# Designing a minibinder against tautomerase

Target tautomerase: MPLVNVDLWEGRKVDEKKKLVAGITNLFVEITGCPKEAVTVIIRDVPKHNWGIGGELSSEKFKDE

Starting minibinder: DEDTVVSRALVRIDAEDGTTYYFLAELIRSGEVRLASGFRVVKGKKEPLTEEEYEEIERIVKSPAMYDVLEALAGGDYQNNIHFNLN

Backbone model:
């Protein structure tokens, strides 16, 4: 059941996600000692208008990017 | 600025004993990775990390694996949530 959930603002390219998945898998192995092959990483791309901080949507709070 | 945060990750670890750990790892422009804050939640109560927990989390944060994660997250000034479920 080694599972890692990652929430990202939408927009990262697949190559960037490959690096992230590899790094997170290695980090999980370091934390737990489990076999690398047992680790599942799920990335959820979240649009800024679905991501609230302090009661405000990120699409409004971070208009400049 | 040399103190500029290049990327950050809010890490949540749900441990098998029911403790939840939260810590914030930051990569700064100098290339240093630091543990910016951390705490645990036990039975709904926020508590400081014990000395042993702090040392273990700092070792994780200073690891090459953490650097690789933070480097992969660089290029955006936004929050990144990473939830490790050990259950």
């Amino acid at each position: 059941m080694p599972l890692v959930n990652v929430d990202l603002w939408e927009g990262r390219k697949v190559d960037e996600k490959k690096k992230l998945v590899a790094g997170i898998t290695n980090l999980f192995v370091e934390i737990t000692g489990c076999p690398k092959e047992a680790v599942t990483v799920i990335i959820r791309d979240v649009p800024k208008h679905n991501w609230g901080i302090g009661g405000e949507l990120s699409s409004e709070k971070f208009k400049d990017e | 600025d040399e103190d500029t945060v290049v990327s950050r990750a809010l890490v949540r670890i749900d441990a098998e004993d029911g403790t939840t750990y939260y810590f914030l790892a930051e990569l700064i422009r100098s290339g240093e990775v630091r543990l910016a804050s951390g705490f645990r939640v036990v039975k709904g109560k926020k508590e400081p990390l014990t000395e042993e927990e702090y040392e273990e989390i700092e070792r994780i944060v200073k690891s090459p694996a953490m650097y690789d994660v933070l480097e992969a997250l660089a290029g955006g000034d936004y929050q990144n949530n990473i939830h490790f479920n050990l259950n």

All structures and binding effects described here, however plausible, are computed predictions rather than measurements.

## Round 1: V69L and N85M

V69L with N85M is predicted to be damaging, so the starting design remains the parent sequence, the best so far. Val69, in binder helix 2, rests against target Gly23, Ile24 and Leu27; leucine keeps only Ile24, suggesting a poorer fit. Binder Met85 retains the backbone hydrogen bond to target Leu3 and adds packing there, but binder Ala72 loses target Leu20.

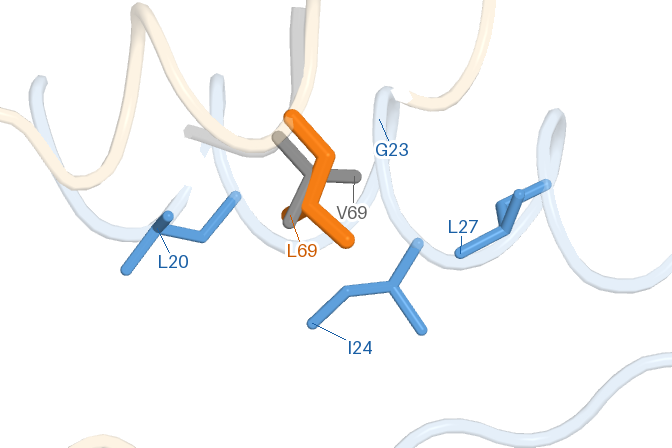
V69L beside target Leu20, Gly23, Ile24 and Leu27, with the old side chain gray, the new one orange and target residues blue. Here and below, any dashes link polar atoms that lie close in one sampled model; the text follows the consensus of the predictions, so the two can differ.

## Round 2: L73D and L86W

With L73D and L86W, the design is far less likely to bind, by the model. In the parent sequence, binder Leu73 meets target Leu20, and binder Leu86 meets target Phe28 and Thr32. The variant cannot be placed reliably on the target. Burying a charge at 73 or crowding the site at 86 could be responsible.

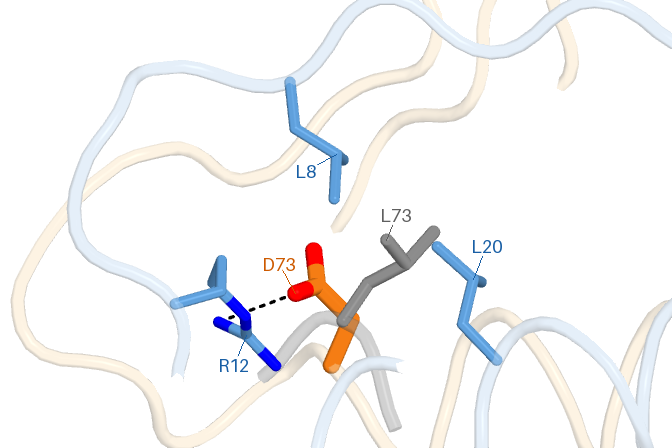
L73D near target Leu8, Arg12 and Leu20.

## Round 3: S63K and V69M

The pair S63K and V69M is predicted to be severely damaging, and no dependable complex emerges. Lysine replaces a loop serine that hydrogen-bonds to target Glu30, while methionine puts a long, flexible chain where compact valine lay against the target helix. Their effects cannot be separated.

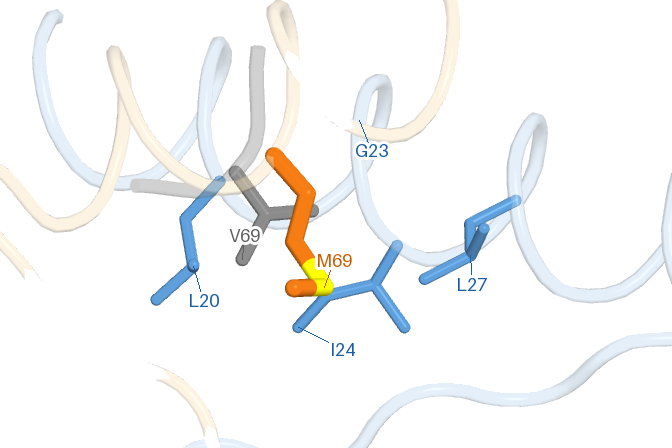
V69M facing target Leu20, Gly23, Ile24 and Leu27.

## Round 4: A65I, A72G, G76S and L86V

Together, A65I, A72G, G76S and L86V make binding less likely, by the model. Binder Ile65 reaches target Glu30, but binder Ser63 loses its hydrogen bond there. Gly72 gives up packing against target Lys19 and Leu20, Val86 falls short of target Thr32, and binder Ser76 makes no lasting contact. The lost packing may outweigh the gain.

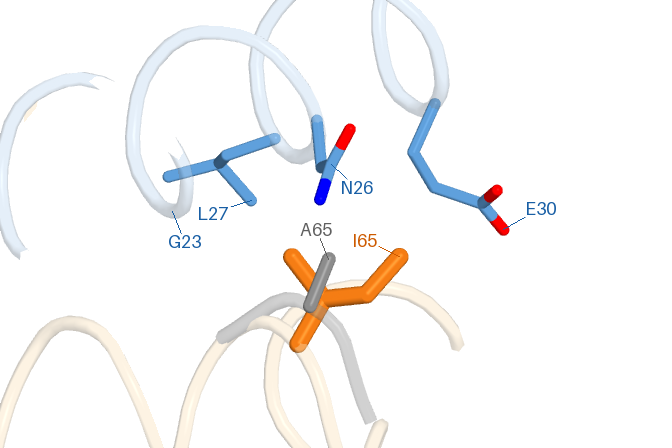
A65I with target Gly23, Asn26, Leu27 and Glu30.

## Round 5: A65T and L73R

A65T plus L73R is predicted to be very damaging, leaving the binder's placement uncertain. Binder Ala65 originally lies against target Asn26 and Leu27. As in round 2, a charge replaces the leucine facing target Leu20. This suggests that binder position 73 suits neither charge, although both tests include another substitution.

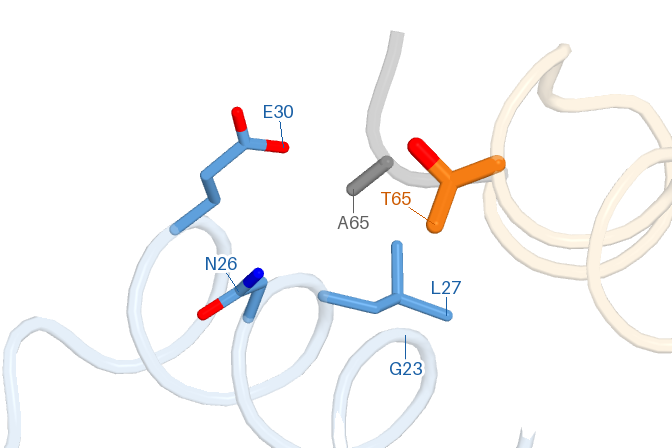
A65T near target Gly23, Asn26, Leu27 and Glu30.

## Round 6: F84I and L86N

The model finds binding much less likely after F84I and L86N. From binder strand 5, Phe84 spans a hydrophobic patch of target Val4, Ile24, Leu27, Phe28 and Ile31; isoleucine reaches only Phe28. Polar Asn86 merely grazes target Phe28 and Thr32, which leucine covered. Both changes probably leave nonpolar surface less well buried.

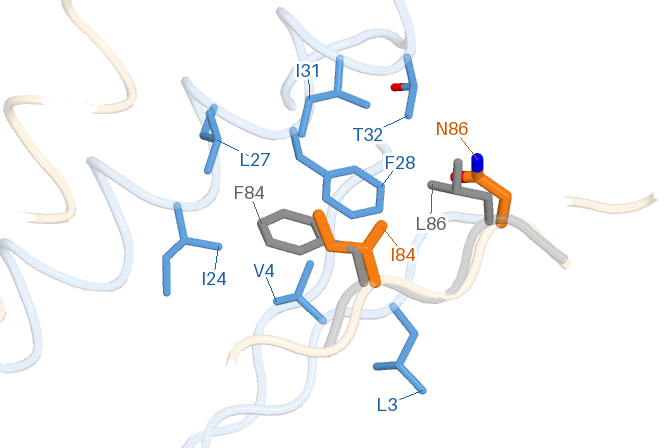
F84I and L86N among target Val4, Ile24, Leu27, Phe28, Ile31 and Thr32.

## Round 7: V69I and N81R

V69I with N81R is predicted to be advantageous, and both enter the parent sequence. Ile69 keeps valine's contacts with target Gly23, Ile24 and Leu27, perhaps because it also branches next to the backbone, unlike leucine or methionine. Arg81 preserves the backbone bond to target Asp7 and the packing against target Trp51.

Elsewhere, binder Ile60 gains target Leu27, and binder Gln79 gains target Trp9 and Trp51, while binder Ser63, Met66 and Ala72 give up some interactions. Neither substitution can be credited alone.

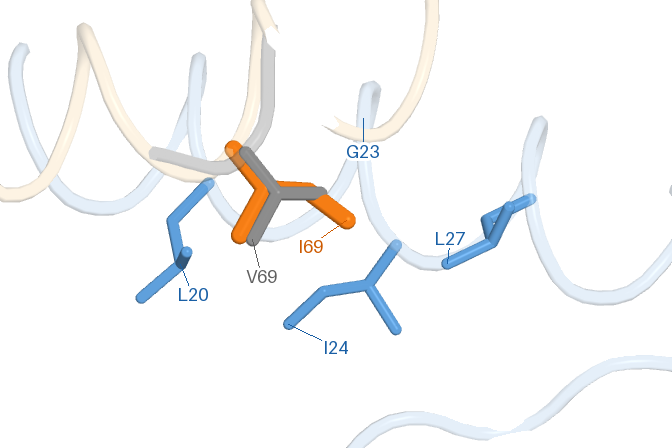
V69I facing target Leu20, Gly23, Ile24 and Leu27.

## Round 8: E16P and T20S

E16P and T20S make the design more likely to bind, by the model, and are carried forward. Binder positions 16, in a loop, and 20, in strand 2, have no lasting target contact before or after. Proline might stiffen the loop, but the contacts do not explain the gain.

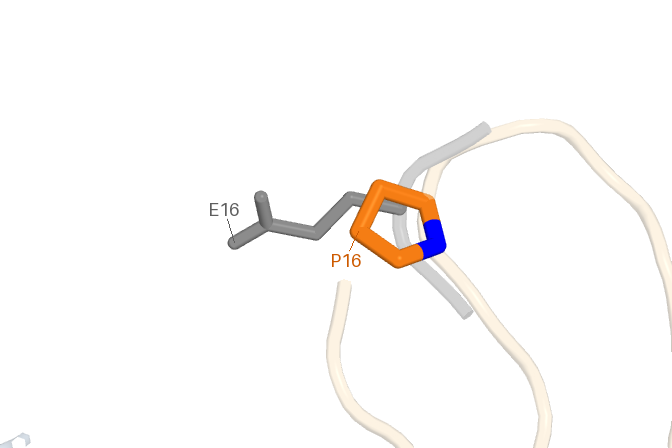
E16P, with no target residue near enough to be drawn.

## Round 9: L10H, T19I, V33P and E58L

The set L10H, T19I, V33P and E58L is predicted to be advantageous and joins the parent sequence. These binder positions lie in strand 1, strand 2, a loop and helix 1, respectively, and none engages the target steadily in either form. Binder Asn80 and Leu86 even lose touch with target Leu8 and Ile31, respectively, so any benefit may be indirect, through the binder's fold.

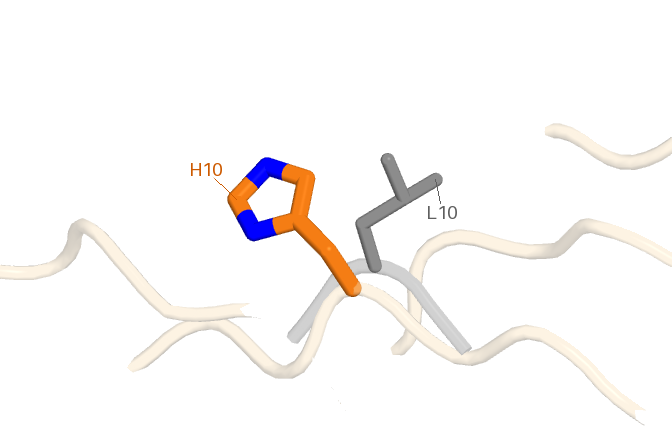
L10H, with no target residue close enough to show.

## Round 10: I60L, S63K, I82F and N87W

Combining I60L, S63K, I82F and N87W is predicted to be damaging. Binder Phe82 adds target Leu20, and binder Lys63 leans on target Glu30. However, Leu60 loses target Leu27, Trp87 forfeits asparagine's backbone bond to target Met1, and binder Ala74 no longer bonds to target Arg12. Extra packing apparently fails to repay these losses.

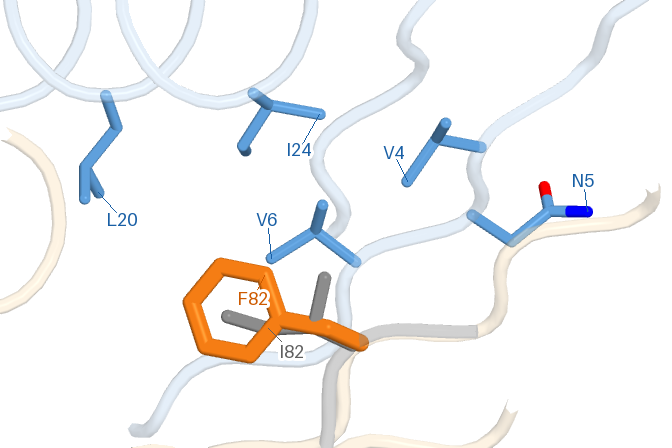
I82F among target Val4, Asn5, Val6, Leu20 and Ile24.

## Round 11: L73F and F84W

L73F and F84W leave the design far less likely to bind, by the model. Both larger residues keep the old contacts, with Phe73 adding target Leu8 and Trp84 adding target Ile31, while binder Leu86 loses target Thr32. These contacts hardly explain so large a drop; the rings may strain an already well-filled interface.

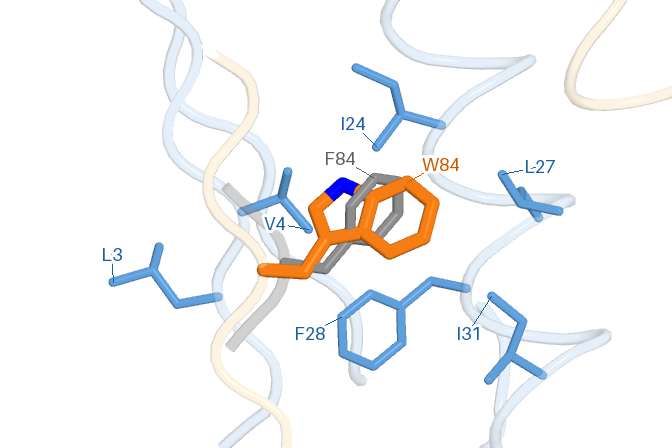
F84W among target Leu3, Val4, Ile24, Leu27, Phe28 and Ile31.

## Round 12: D77N, I82M, H83Y and F84I

D77N, I82M, H83Y and F84I are together predicted to be damaging. Binder Met82 and Tyr83 preserve their predecessors' contacts. Asn77 loses aspartate's salt bridge to target Lys48 and its backbone hydrogen bond with target Arg12. Ile84 no longer reaches target Ile24 or Leu27, suggesting, as in round 6, that isoleucine is too small here.

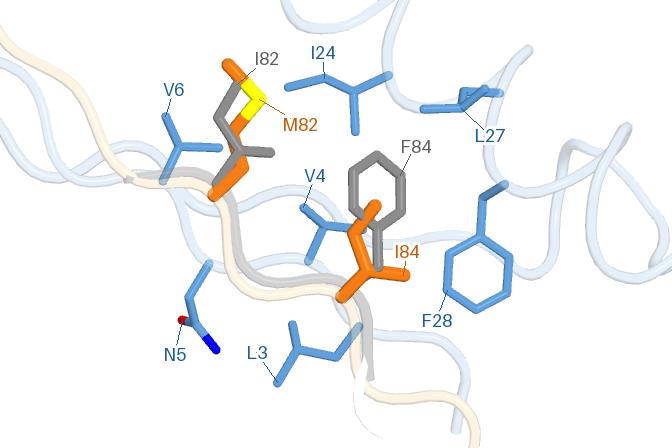
F84I and I82M near target Val4, Val6, Ile24, Leu27 and Phe28.

## Round 13: A72M and D77F

By the model, A72M with D77F is less likely to bind. In binder helix 2, Met72 gains a backbone hydrogen bond with target Arg12 but trades target Leu20 for Glu16, perhaps because it cannot fit where alanine sits. Phe77 still touches target Trp9 but loses aspartate's polar interactions, and binder Ile82 parts from target Ile24.

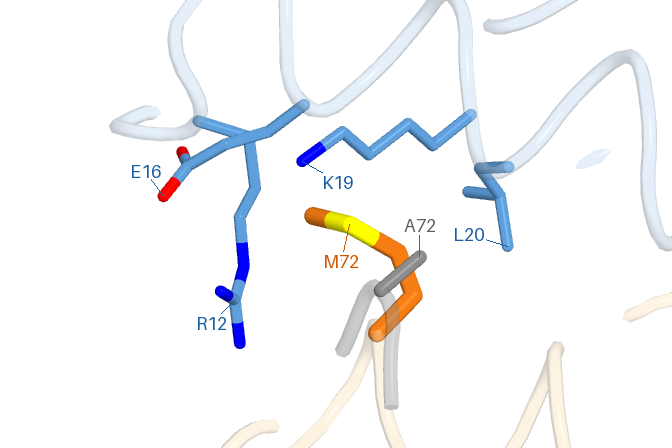
A72M beside target Arg12, Glu16, Lys19 and Leu20.

## Round 14: A74G and Q79I

A74G and Q79I are predicted to be tolerated, with no clear change, and are not adopted. Binder Ile79 covers target Trp9, Trp51 and Ile53 just as glutamine does. Gly74 loses the backbone bond with target Arg12, possibly offset by new salt bridges from binder Asp77 to target Arg12 and from binder Arg81 to target Asp7.

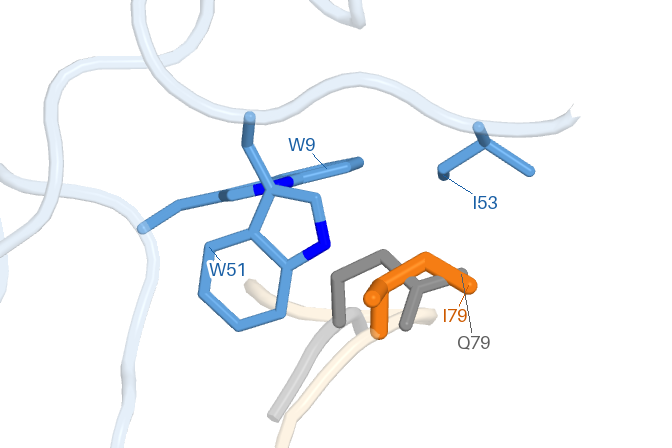
Q79I against target Trp9, Trp51 and Ile53.

## Round 15: A65D and I69N

A65D with I69N is predicted to be highly damaging, and yields no trustworthy bound structure. Both original residues lie on the target helix around Leu27. Asparagine probably suits this nonpolar surface poorly, and aspartate may be repelled by nearby target Glu30.

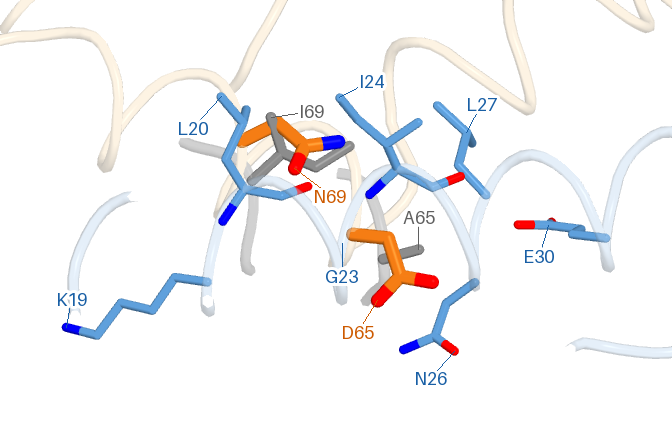
I69N and A65D along target Gly23, Ile24, Asn26, Leu27 and Glu30.

## Round 16: R81W and I82T

R81W and I82T lower the modelled likelihood of binding. Binder Trp81 maintains arginine's contacts with target Asp7 and Trp51, whereas Thr82 keeps target Ile24 but loses Val6. A smaller, polar residue at this hydrophobic site is a plausible cause, though it is not tested alone.

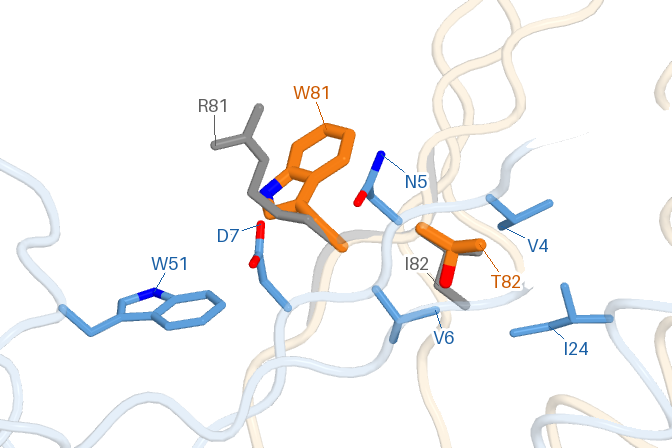
R81W and I82T near target Val6, Asp7, Ile24 and Trp51.

## Round 17: L73Y and D77N

The combination of L73Y and D77N is predicted to be damaging. Like phenylalanine earlier, binder Tyr73 keeps target Leu20 and Arg12 and adds Leu8. Asn77 again gives up the links to target Arg12 and Lys48. This round alone cannot distinguish the cost of the ring from that of the lost charge.

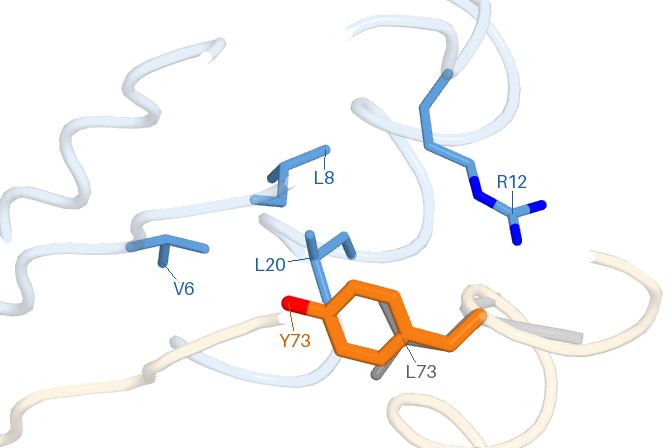
L73Y among target Val6, Leu8, Arg12 and Leu20.

## Round 18: A65S and D77N

With A65S and D77N, binding is about as likely as before, by the model, and the parent sequence stands. Binder Ser65 keeps alanine's packing and hydrogen-bonds to target Glu30. Binder Asn77 exchanges aspartate's contacts for a hydrogen bond to target Glu65. Unless serine is compensating, this points to the substitutions accompanying D77N as the liabilities in rounds 12 and 17.

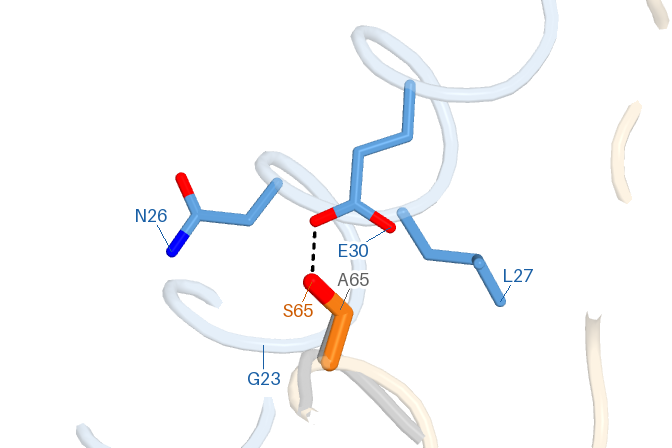
A65S beside target Gly23, Asn26, Leu27 and Glu30.

## Round 19: A65H and D77Y

A65H with D77Y is predicted to be tolerated, without a gain that would replace the parent sequence. Binder His65 retains target Asn26 and Leu27 and adds Glu30, to which binder Ser63 bonds again. Tyr77 only brushes target Trp9, so the salt bridge to target Lys48 appears dispensable or replaceable.

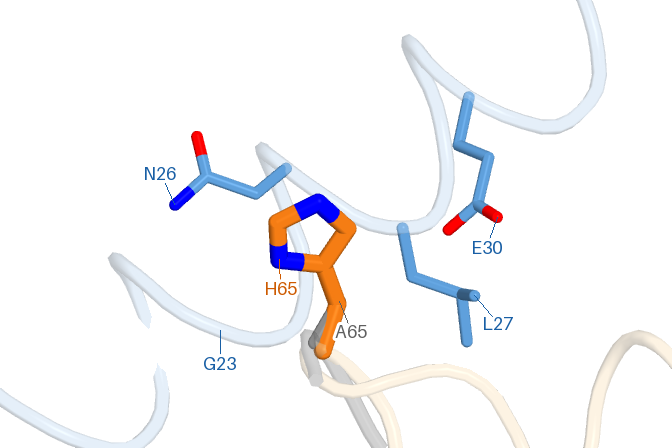
A65H with target Gly23, Asn26, Leu27 and Glu30.

## The design with L10H, E16P, T19I, T20S, V33P, E58L, V69I and N81R

The best design is the parent sequence reached in round 9, carrying the substitutions of rounds 7, 8 and 9. By the model, it is far more likely to bind than the start, and its interface is predicted with confidence.

Final minibinder: DEDTVVSRAHVRIDAPDGISYYFLAELIRSGEPRLASGFRVVKGKKEPLTEEEYEEILRIVKSPAMYDILEALAGGDYQNRIHFNLN

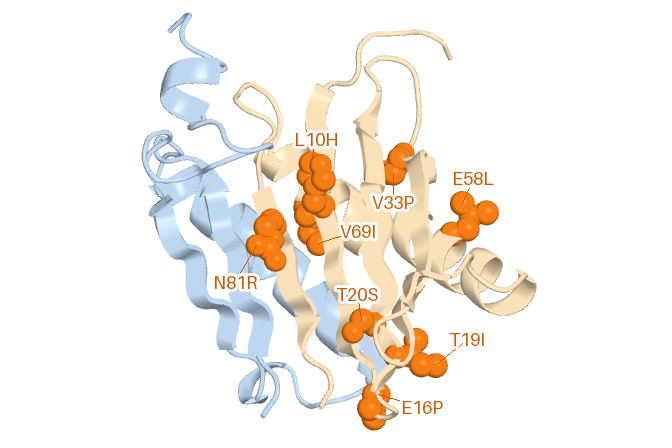
The whole final complex, with the target pale blue, the binder pale orange and side chains that differ from the start as orange spheres.

## What this target wants from a binder

The predictions favor a binder that pairs a strand with the target's strand and lays a helix against its helix. Binder Arg81, His83, Asn85 and Asn87 form backbone hydrogen bonds with target Asp7, Asn5, Leu3 and Met1, respectively. Between them, hydrophobic side chains are favored: Ile82 on target Val6 and Ile24, Phe84 across target Val4, Ile24, Leu27 and Phe28, and Leu86 on target Phe28 and Thr32.

In binder helix 2, the predictions favor isoleucine or valine at 69, a small alanine at 72 and leucine at 73, while Ile60 in helix 1 covers target Leu27 and Ile31. Binder positions 65, 77 and 79 appear more permissive, and changes away from the interface can also help.

Because substitutions always come in groups, these preferences are inferences. The predictions argue against charges or aromatic rings at binder position 73, leucine, methionine or asparagine at 69, small polar residues at 82 and 86, and either shrinking or enlarging Phe84. On this hydrophobic surface, they favor a close match in size and shape over simply adding contacts.